# Reshaping a minibinder against phage baseplate assembly protein V

A lysine sits on a loop of phage baseplate assembly protein V, offering a binder both a positive tip and a greasy stalk. An isoleucine and a leucine follow it, and arginines lie on the strands nearby. Our binder is a helical miniprotein of 91 residues.

The target sequence: MREKIAELNRRIDNMIRIGVVEEAKAGKVRVRTGKILTDWRPYLVQRAGASKRSWRISVGEQVVLLSLCGDLANCYVLPAINSNENPEQDDHENRDHITYPDGAVIEYDPETSFLKVTGVKNAEVQASERVKVDCPETETTGNLTVGGNAIVKGTTELQGAATMKDTATVTGALAANGGAAIKSGASVDGGLKIDGDDYSEHQHAGVTSGSSTTGPVA

The starting binder: SDDVIEELEKDPELAEFLKKLKENIPHVYRGFVYEVRKEEEEAEGEEESEEERRRRRLEVLVDILQEYIDAGYNNPEIRETLEEAREILGQ

Structure prediction before any mutation:
Amino acid sequence: MREKIAELNRRIDNMIRIGVVEEAKAGKVRVRTGKILTDWRPYLVQRAGASKRSWRISVGEQVVLLSLCGDLANCYVLPAINSNENPEQDDHENRDHITYPDGAVIEYDPETSFLKVTGVKNAEVQASERVKVDCPETETTGNLTVGGNAIVKGTTELQGAATMKDTATVTGALAANGGAAIKSGASVDGGLKIDGDDYSEHQHAGVTSGSSTTGPVA
Amino acid sequence: SDDVIEELEKDPELAEFLKKLKENIPHVYRGFVYEVRKEEEEAEGEEESEEERRRRRLEVLVDILQEYIDAGYNNPEIRETLEEAREILGQ
């Protein structure tokens, strides 16, 4: 009777323990709990089937040990509990916040409706069919390269130089207030004014009327 | 440092015992070294014979092995090591 009760008490005492990760590798950890260092034991992940989620436990994390039948040798490791070494980093009630070891942050704050991705060196979005940005304002602070076509339905302001290496079609009026250099010819239909005068109506002074025409322009 | 382990290894019986521990259940061995060093930091300056110090360090090992057994580690190596250590201590 007493020996069976003592054994049950030992099993109960060891069914759930808290420990700290001392060694880690993909899918397994060794945990220090009391005077025990466990063998390599699996840790729980959020998904481990058709959908999978991979996010390793790091050394120094405080964890829960779930011991099957109170046998710590057969434990499974549940991450994680805040600790003095790794305290709660956020005091906002509804914020979803992730800090990475390099200082990168992914966060959503419903109090301000603000989605944030900061501290990254690179960001990439790859979609096989379409990416849509649906907002009144979009800003790119650096260079922009468009590998395909660009359609701008509103106005375009280019404050620097523009180079068009192929054909340009201007359906509306063109104003070239700083002058124009045209090489390889021009064709003008509908009239041309030079200094306010119609070219088709220009006259040559100092000639007399006759049955002949002036020669071609040379 | 290794000076704690070197002192224990001067006793031929303990040296063989520690070698078996290190080979058969190395994670228990690492825990033992850790706990002995921790106790040496707490006990610095005490007057103690070499034999008294060796027995105290074996008692640390007994405590560790008993905690493993209480937690459900029933490996023959752990149980045999505990029995051997207790025999040396006369327990």

Every structure and every effect on binding here is computed, not measured in an experiment. Each candidate makes its changes to the running best and is compared with it.

## Ala71→Phe

What happens to binding if we go with Ala71→Phe? It is predicted to weaken. The binder's Ala71, on helix 4, rests against the target's Leu72, and their backbones share a hydrogen bond. With phenylalanine, no reliable bound structure emerges. Backbones this close may leave little room for a ring.

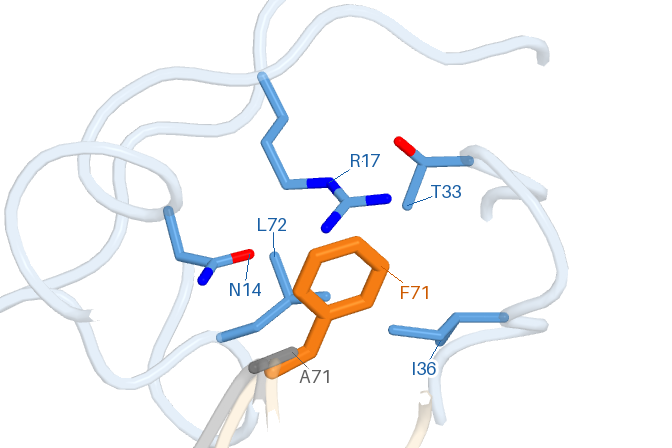
Ala71→Phe overlaid on the earlier pose near the target's Asn14, Arg17, Ile36 and Leu72, with the old side chain gray, the new one orange and target residues blue. These views use one predicted model apiece and draw its polar contacts as dashes; the text goes by what most predictions agree on, which may be fewer bonds.

## Ala71→Leu

Should Ala71→Leu be avoided? Yes, predicted binding drops. Leucine could in principle suit the target's greasy Leu72, yet the binder's placement becomes uncertain. Hydrophobic character alone does not seem to be enough here.

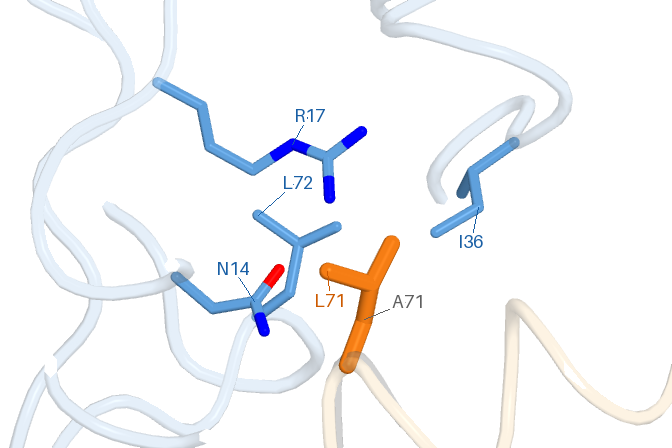
Ala71→Leu overlaid on the earlier pose, beside the target's Ile36 and Leu72.

## Ala71→Asn + Gln91→Asn

Does Ala71→Asn + Gln91→Asn leave binding better or worse than the running best? Worse, by prediction, with no dependable pose. The binder's terminal Gln91 has no steady hold on the target, so suspicion falls on position 71, where a larger, polar group replaces a methyl.

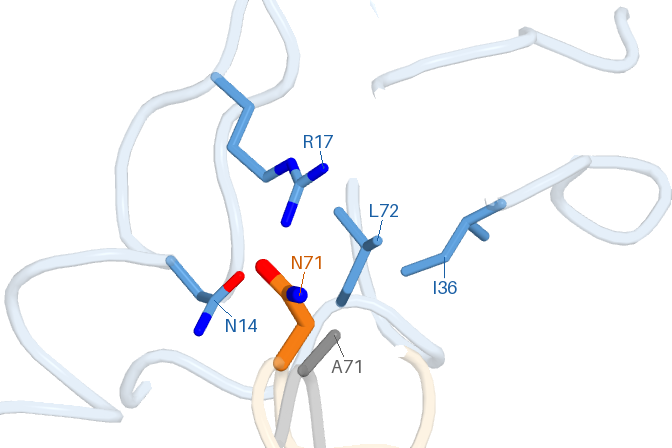
Ala71→Asn overlaid on the earlier pose, near the target's Asn14, Arg17 and Leu72.

## Ile64→Asp + Ala71→Ser + Tyr73→Arg

How does binding shift, if at all, with Ile64→Asp + Ala71→Ser + Tyr73→Arg? The prediction shifts downward. The binder's Ile64, on helix 4, leans on the target's Lys35, while its loop residue Tyr73 covers the target's Ile36, Leu72 and Ala73. The candidate has no convincing pose, perhaps because so much nonpolar surface turns polar or charged.

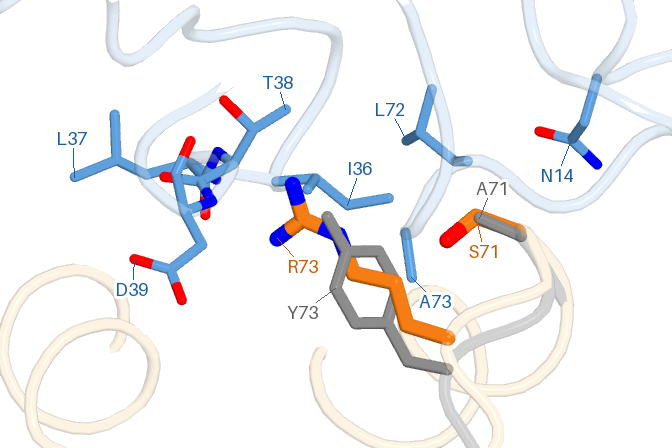
Tyr73→Arg and Ala71→Ser overlaid on the earlier pose, by the target's Ile36, Leu72 and Ala73.

## Arg30→Asp + Ala71→Asn + Ile88→Leu

What does Arg30→Asp + Ala71→Asn + Ile88→Leu do to binding? Modelled binding gets weaker. The binder's Arg30, on helix 3, forms a salt bridge with the target's Glu23 but also sits near the target's own Arg30. Ile88, on helix 5, makes no lasting contact. Aspartate might ease the clash of charges, but the complex is too uncertain to tell, and Asn71 could mask any benefit.

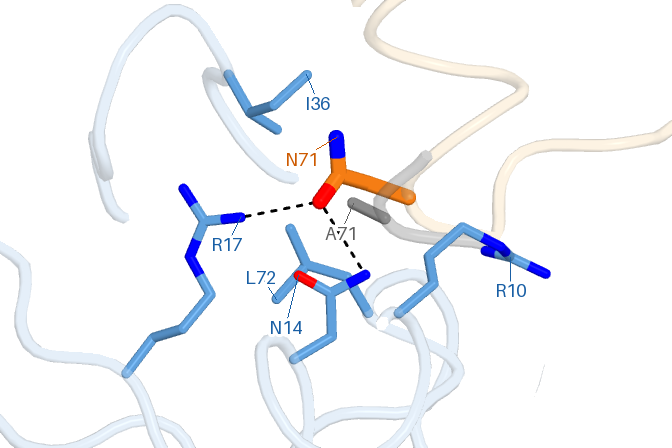
Ala71→Asn among the target's Arg10, Asn14, Arg17 and Leu72.

## Arg30→Ser + Ala71→Gln

Should we steer clear of Arg30→Ser + Ala71→Gln? Yes, binding is expected to fall. Serine removes the binder's charge at position 30, and glutamine adds length opposite the target's Leu72. Docking is again unreliable, as with every replacement of Ala71 so far.

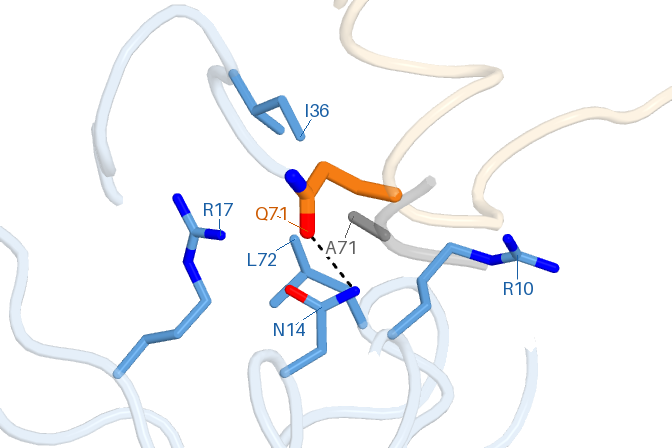
Ala71→Gln near the target's Asn14, Arg17, Ile36 and Leu72.

## Lys20→Ile + Arg30→Glu

Is Lys20→Ile + Arg30→Glu better or worse than the running best? Far better in predicted binding. The binder's new Glu30 forms a salt bridge with the target's Arg30, trading the old link to Glu23 for attraction where there was repulsion. The binder's His27 also gains a hydrogen bond to the backbone of the target's Leu37 and settles against Thr38.

Position 20, on helix 2, has no steady target contact before or after. The charge reversal is thus the likelier cause, though it is not tested alone. Both changes carry forward.

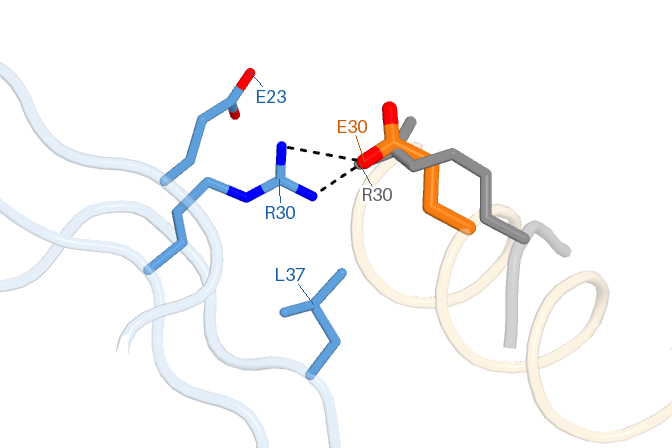
Arg30→Glu with the target's Glu23, Arg30 and Leu37.

## Glu35→Asn + Ala71→Phe + Tyr73→Val

Which way does binding move with Glu35→Asn + Ala71→Phe + Tyr73→Val? Sharply downward, in the model, and no trustworthy pose remains. The binder's Glu35, on helix 3, lies against the target's Lys35, and asparagine is shorter and uncharged. Valine offers less cover than Tyr73 for the target's hydrophobic patch, and Phe71 has already been unfavorable alone.

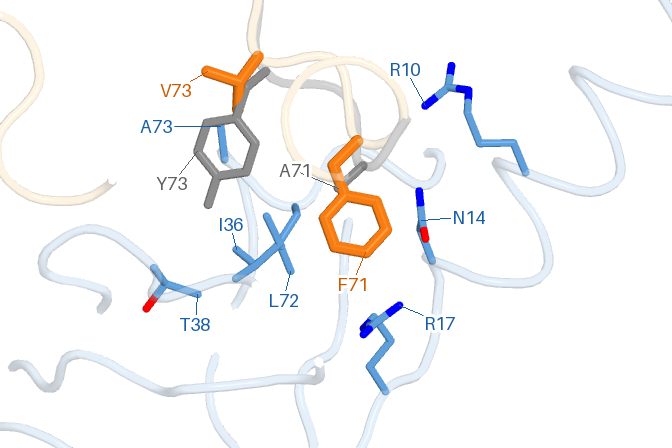
Ala71→Phe and Tyr73→Val by the target's Ile36, Leu72 and Ala73.

## Glu30→His + Asp63→Gln + Ile64→His

What happens if we go with Glu30→His + Asp63→Gln + Ile64→His? Predicted binding gets much weaker. In the running best, the binder's Glu30 pairs with the target's Arg30, and Asp63 on helix 4 pairs with the target's Lys35. Both negative charges go, along with the isoleucine against that lysine. Any of these losses could explain why the binder finds no clear seat.

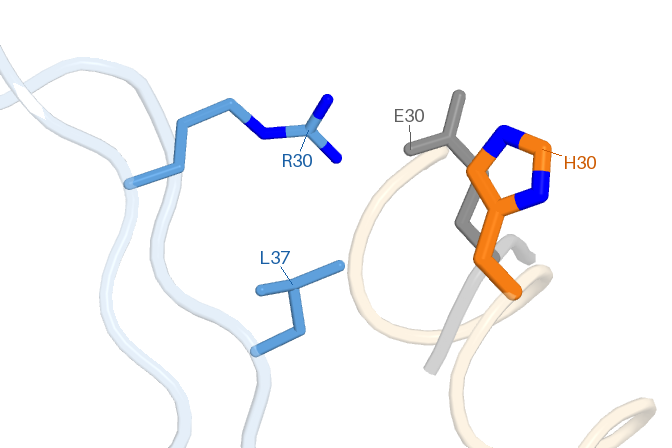
Glu30→His overlaid on the earlier pose, facing the target's Arg30 and Leu37.

## Asp63→Phe + Tyr68→Phe

Should Asp63→Phe + Tyr68→Phe be avoided? Yes, computed binding drops steeply. The binder's Tyr68, on helix 4, lies on the target's Ile36 and hydrogen-bonds to the backbone of Leu37. Phenylalanine keeps the ring but lacks the hydroxyl, while Phe63 cannot form a salt bridge with the target's Lys35. The pose becomes unreliable, and the two effects cannot be separated.

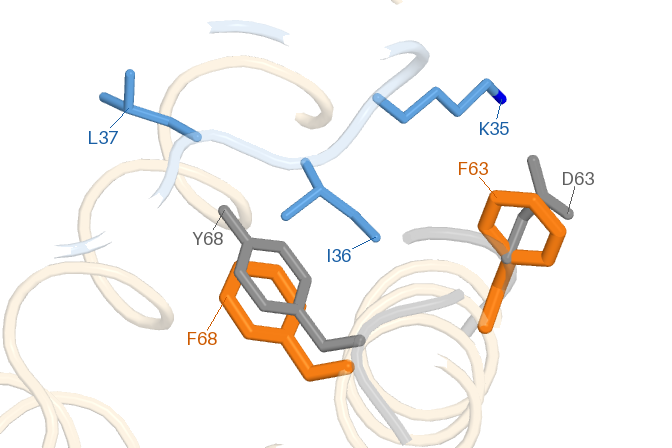
Tyr68→Phe and Asp63→Phe along the target's Lys35, Ile36 and Leu37.

## Asp63→Glu

Does Asp63→Glu leave binding better or worse? Neither; predicted binding looks about equal. Glutamate keeps the salt bridge to the target's Lys35 and adds some packing against it. Either length of acid seems to serve, and the running best keeps Asp63.

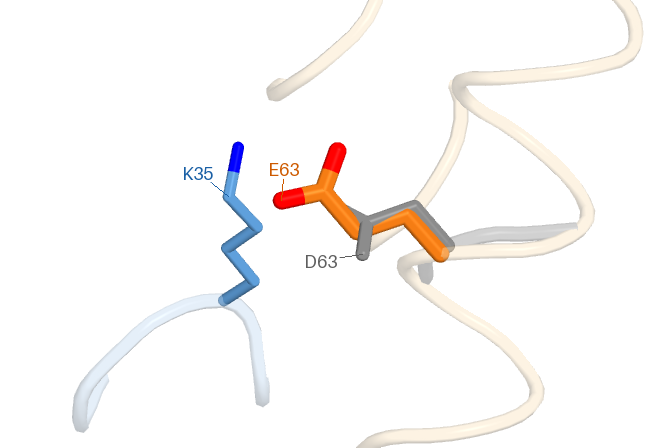
Asp63→Glu beside the target's Lys35.

## Glu30→Tyr + Glu67→Trp + Ala71→Asn

How does binding shift with Glu30→Tyr + Glu67→Trp + Ala71→Asn? It is predicted to fall a long way, with no credible pose. The binder's Glu67, on helix 4, forms a salt bridge with the target's Arg17, hydrogen-bonds to the backbone of Lys35 and nestles against that loop. Aromatic rings here and at position 30 give up the charge pairing with the target's arginines, and Ala71 is disturbed too.

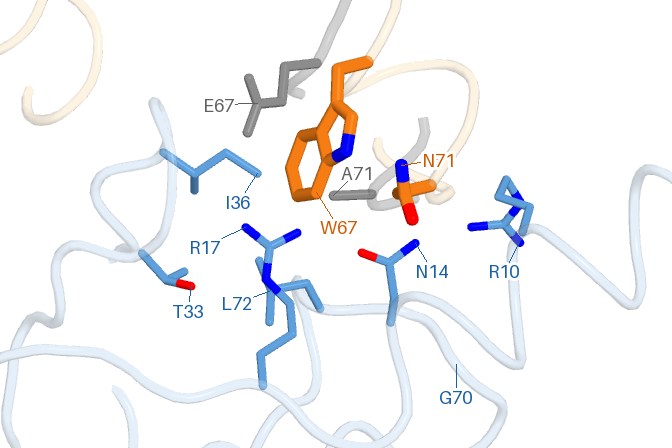
Glu67→Trp and Ala71→Asn overlaid on the earlier pose, near the target's Arg17, Ile36 and Leu72.

## Ile64→Val

What does Ile64→Val do to binding? It improves, according to the prediction. Valine is one carbon smaller and touches the target's Lys35 just as isoleucine does. It may fit more comfortably, but the contacts do not explain the gain. Val64 joins the running best.

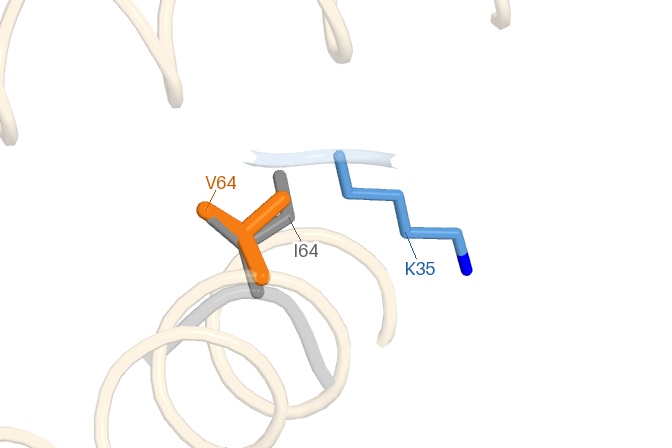
Ile64→Val against the target's Lys35.

## Glu35→Ile + Tyr68→Asn + Asp70→Ala

Is Glu35→Ile + Tyr68→Asn + Asp70→Ala one to avoid? Yes, expected binding drops heavily. The binder's Ile35 still meets the target's Lys35. Ala70, on helix 4, keeps a backbone hydrogen bond to the target's Asn14 and adds one to Arg10.

The binder's Asn68, however, only grazes the target's Lys35 and Ile36, and the bond to Leu37 is gone. The binder's Glu30 also ends up near the like-charged Glu23 of the target. Losing the tyrosine looks the likeliest cause, though it is not isolated.

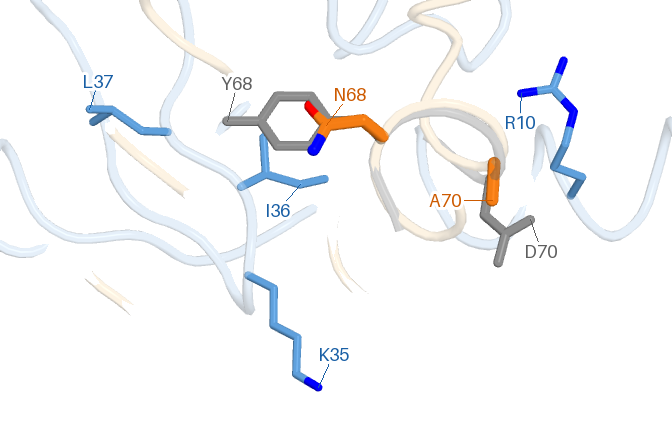
Asp70→Ala and Tyr68→Asn with the target's Arg10, Lys35, Ile36 and Leu37.

## Glu16→Arg + Gly31→Ala + Asp63→Glu

Is binding better or worse with Glu16→Arg + Gly31→Ala + Asp63→Glu? Better, in the model. The binder's Ala31, on helix 3, brushes the target's Arg32 and Leu37 as glycine did, and now Lys35 too. Glu63 lies against that lysine without a salt bridge, while the binder's Glu35 gains one with it. The binder's Glu30 adds packing on the target's Leu37.

Position 16, on helix 2, has no steady contact either way. Alanine may firm up helix 3, and Asp63→Glu was neutral alone, but no single change can claim the gain. All three carry forward.

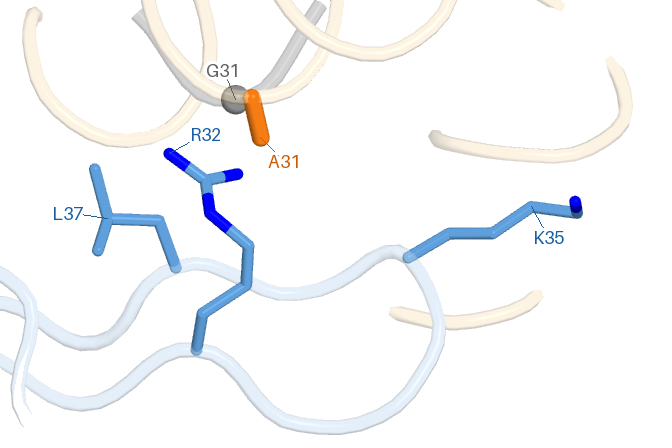
Gly31→Ala near the target's Arg32, Lys35 and Leu37.

## Tyr68→Ile

Does binding shift with Tyr68→Ile? It shifts far downward in the prediction, and the binder's placement is uncertain. Isoleucine is hydrophobic but has neither a ring to lay on the target's Ile36 nor a hydroxyl for the Leu37 backbone. Together with the phenylalanine and asparagine candidates, this suggests the site wants tyrosine's reach and polar tip combined.

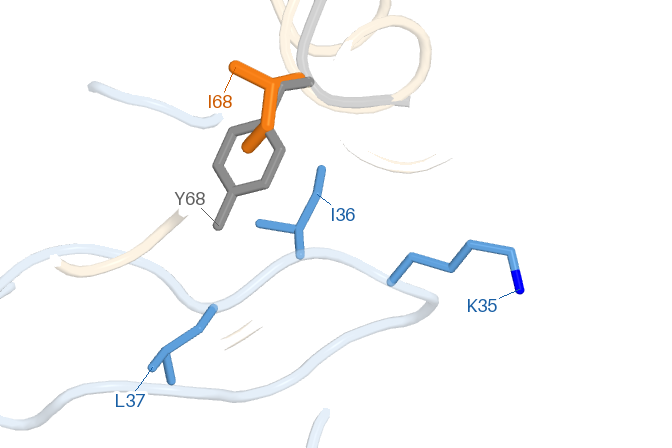
Tyr68→Ile overlaid on the earlier pose, by the target's Lys35, Ile36 and Leu37.

## Glu67→Val

What happens if we go with Glu67→Val? Predicted binding becomes much weaker, without a dependable pose. Valine's side chain can neither pair with the target's Arg17 nor bond to the Lys35 backbone. Tryptophan also appeared in a poor candidate, so a long acid seems to suit this spot more than a nonpolar group, large or small.

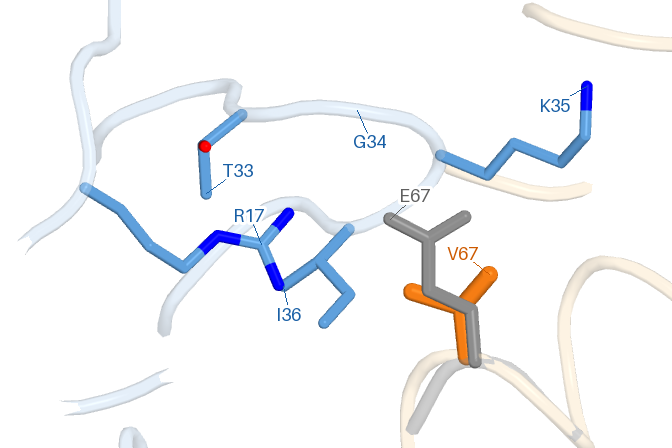
Glu67→Val overlaid on the earlier pose, near the target's Arg17, Gly34, Lys35 and Ile36.

## The resulting design

The best design overall carries Glu16→Arg + Lys20→Ile + Arg30→Glu + Gly31→Ala + Asp63→Glu + Ile64→Val. It is predicted to bind far better than the start, with a confidently modelled interface.

Its sequence: SDDVIEELEKDPELARFLKILKENIPHVYEAFVYEVRKEEEEAEGEEESEEERRRRRLEVLVEVLQEYIDAGYNNPEIRETLEEAREILGQ

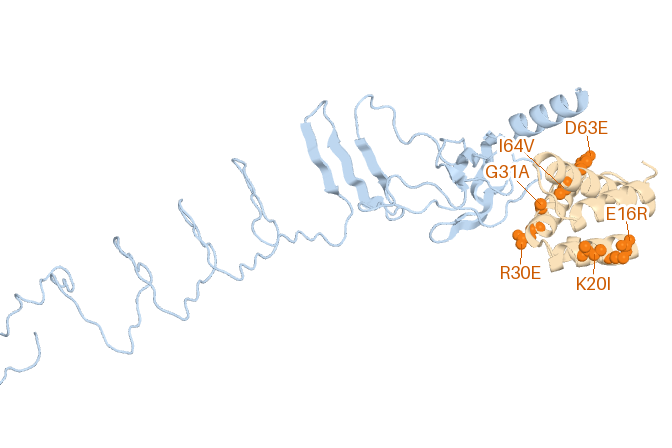
The whole final complex, with the target pale blue, the binder pale orange and side chains that differ from the start as orange spheres.

## What this target wants

The predictions favor acids facing the target's positive charges: binder Glu30 for its Arg30, Glu67 for its Arg17, and Glu35 and an acid at 63 around its Lys35. At binder position 64, valine is favored over isoleucine against that lysine.

They also favor hydrogen bonds to the target's backbone combined with close packing. The binder's Tyr68 covers the target's Ile36 and bonds to Leu37, which the binder's His27 also reaches. The binder's small Ala71 meets the target's Leu72 backbone to backbone, with Tyr73 packing alongside, though that tyrosine is never changed alone.

By the same predictions, avoid enlarging the binder's Ala71, replacing Tyr68 or making position 67 nonpolar. The evidence also leans against a positive charge opposite the target's Arg30.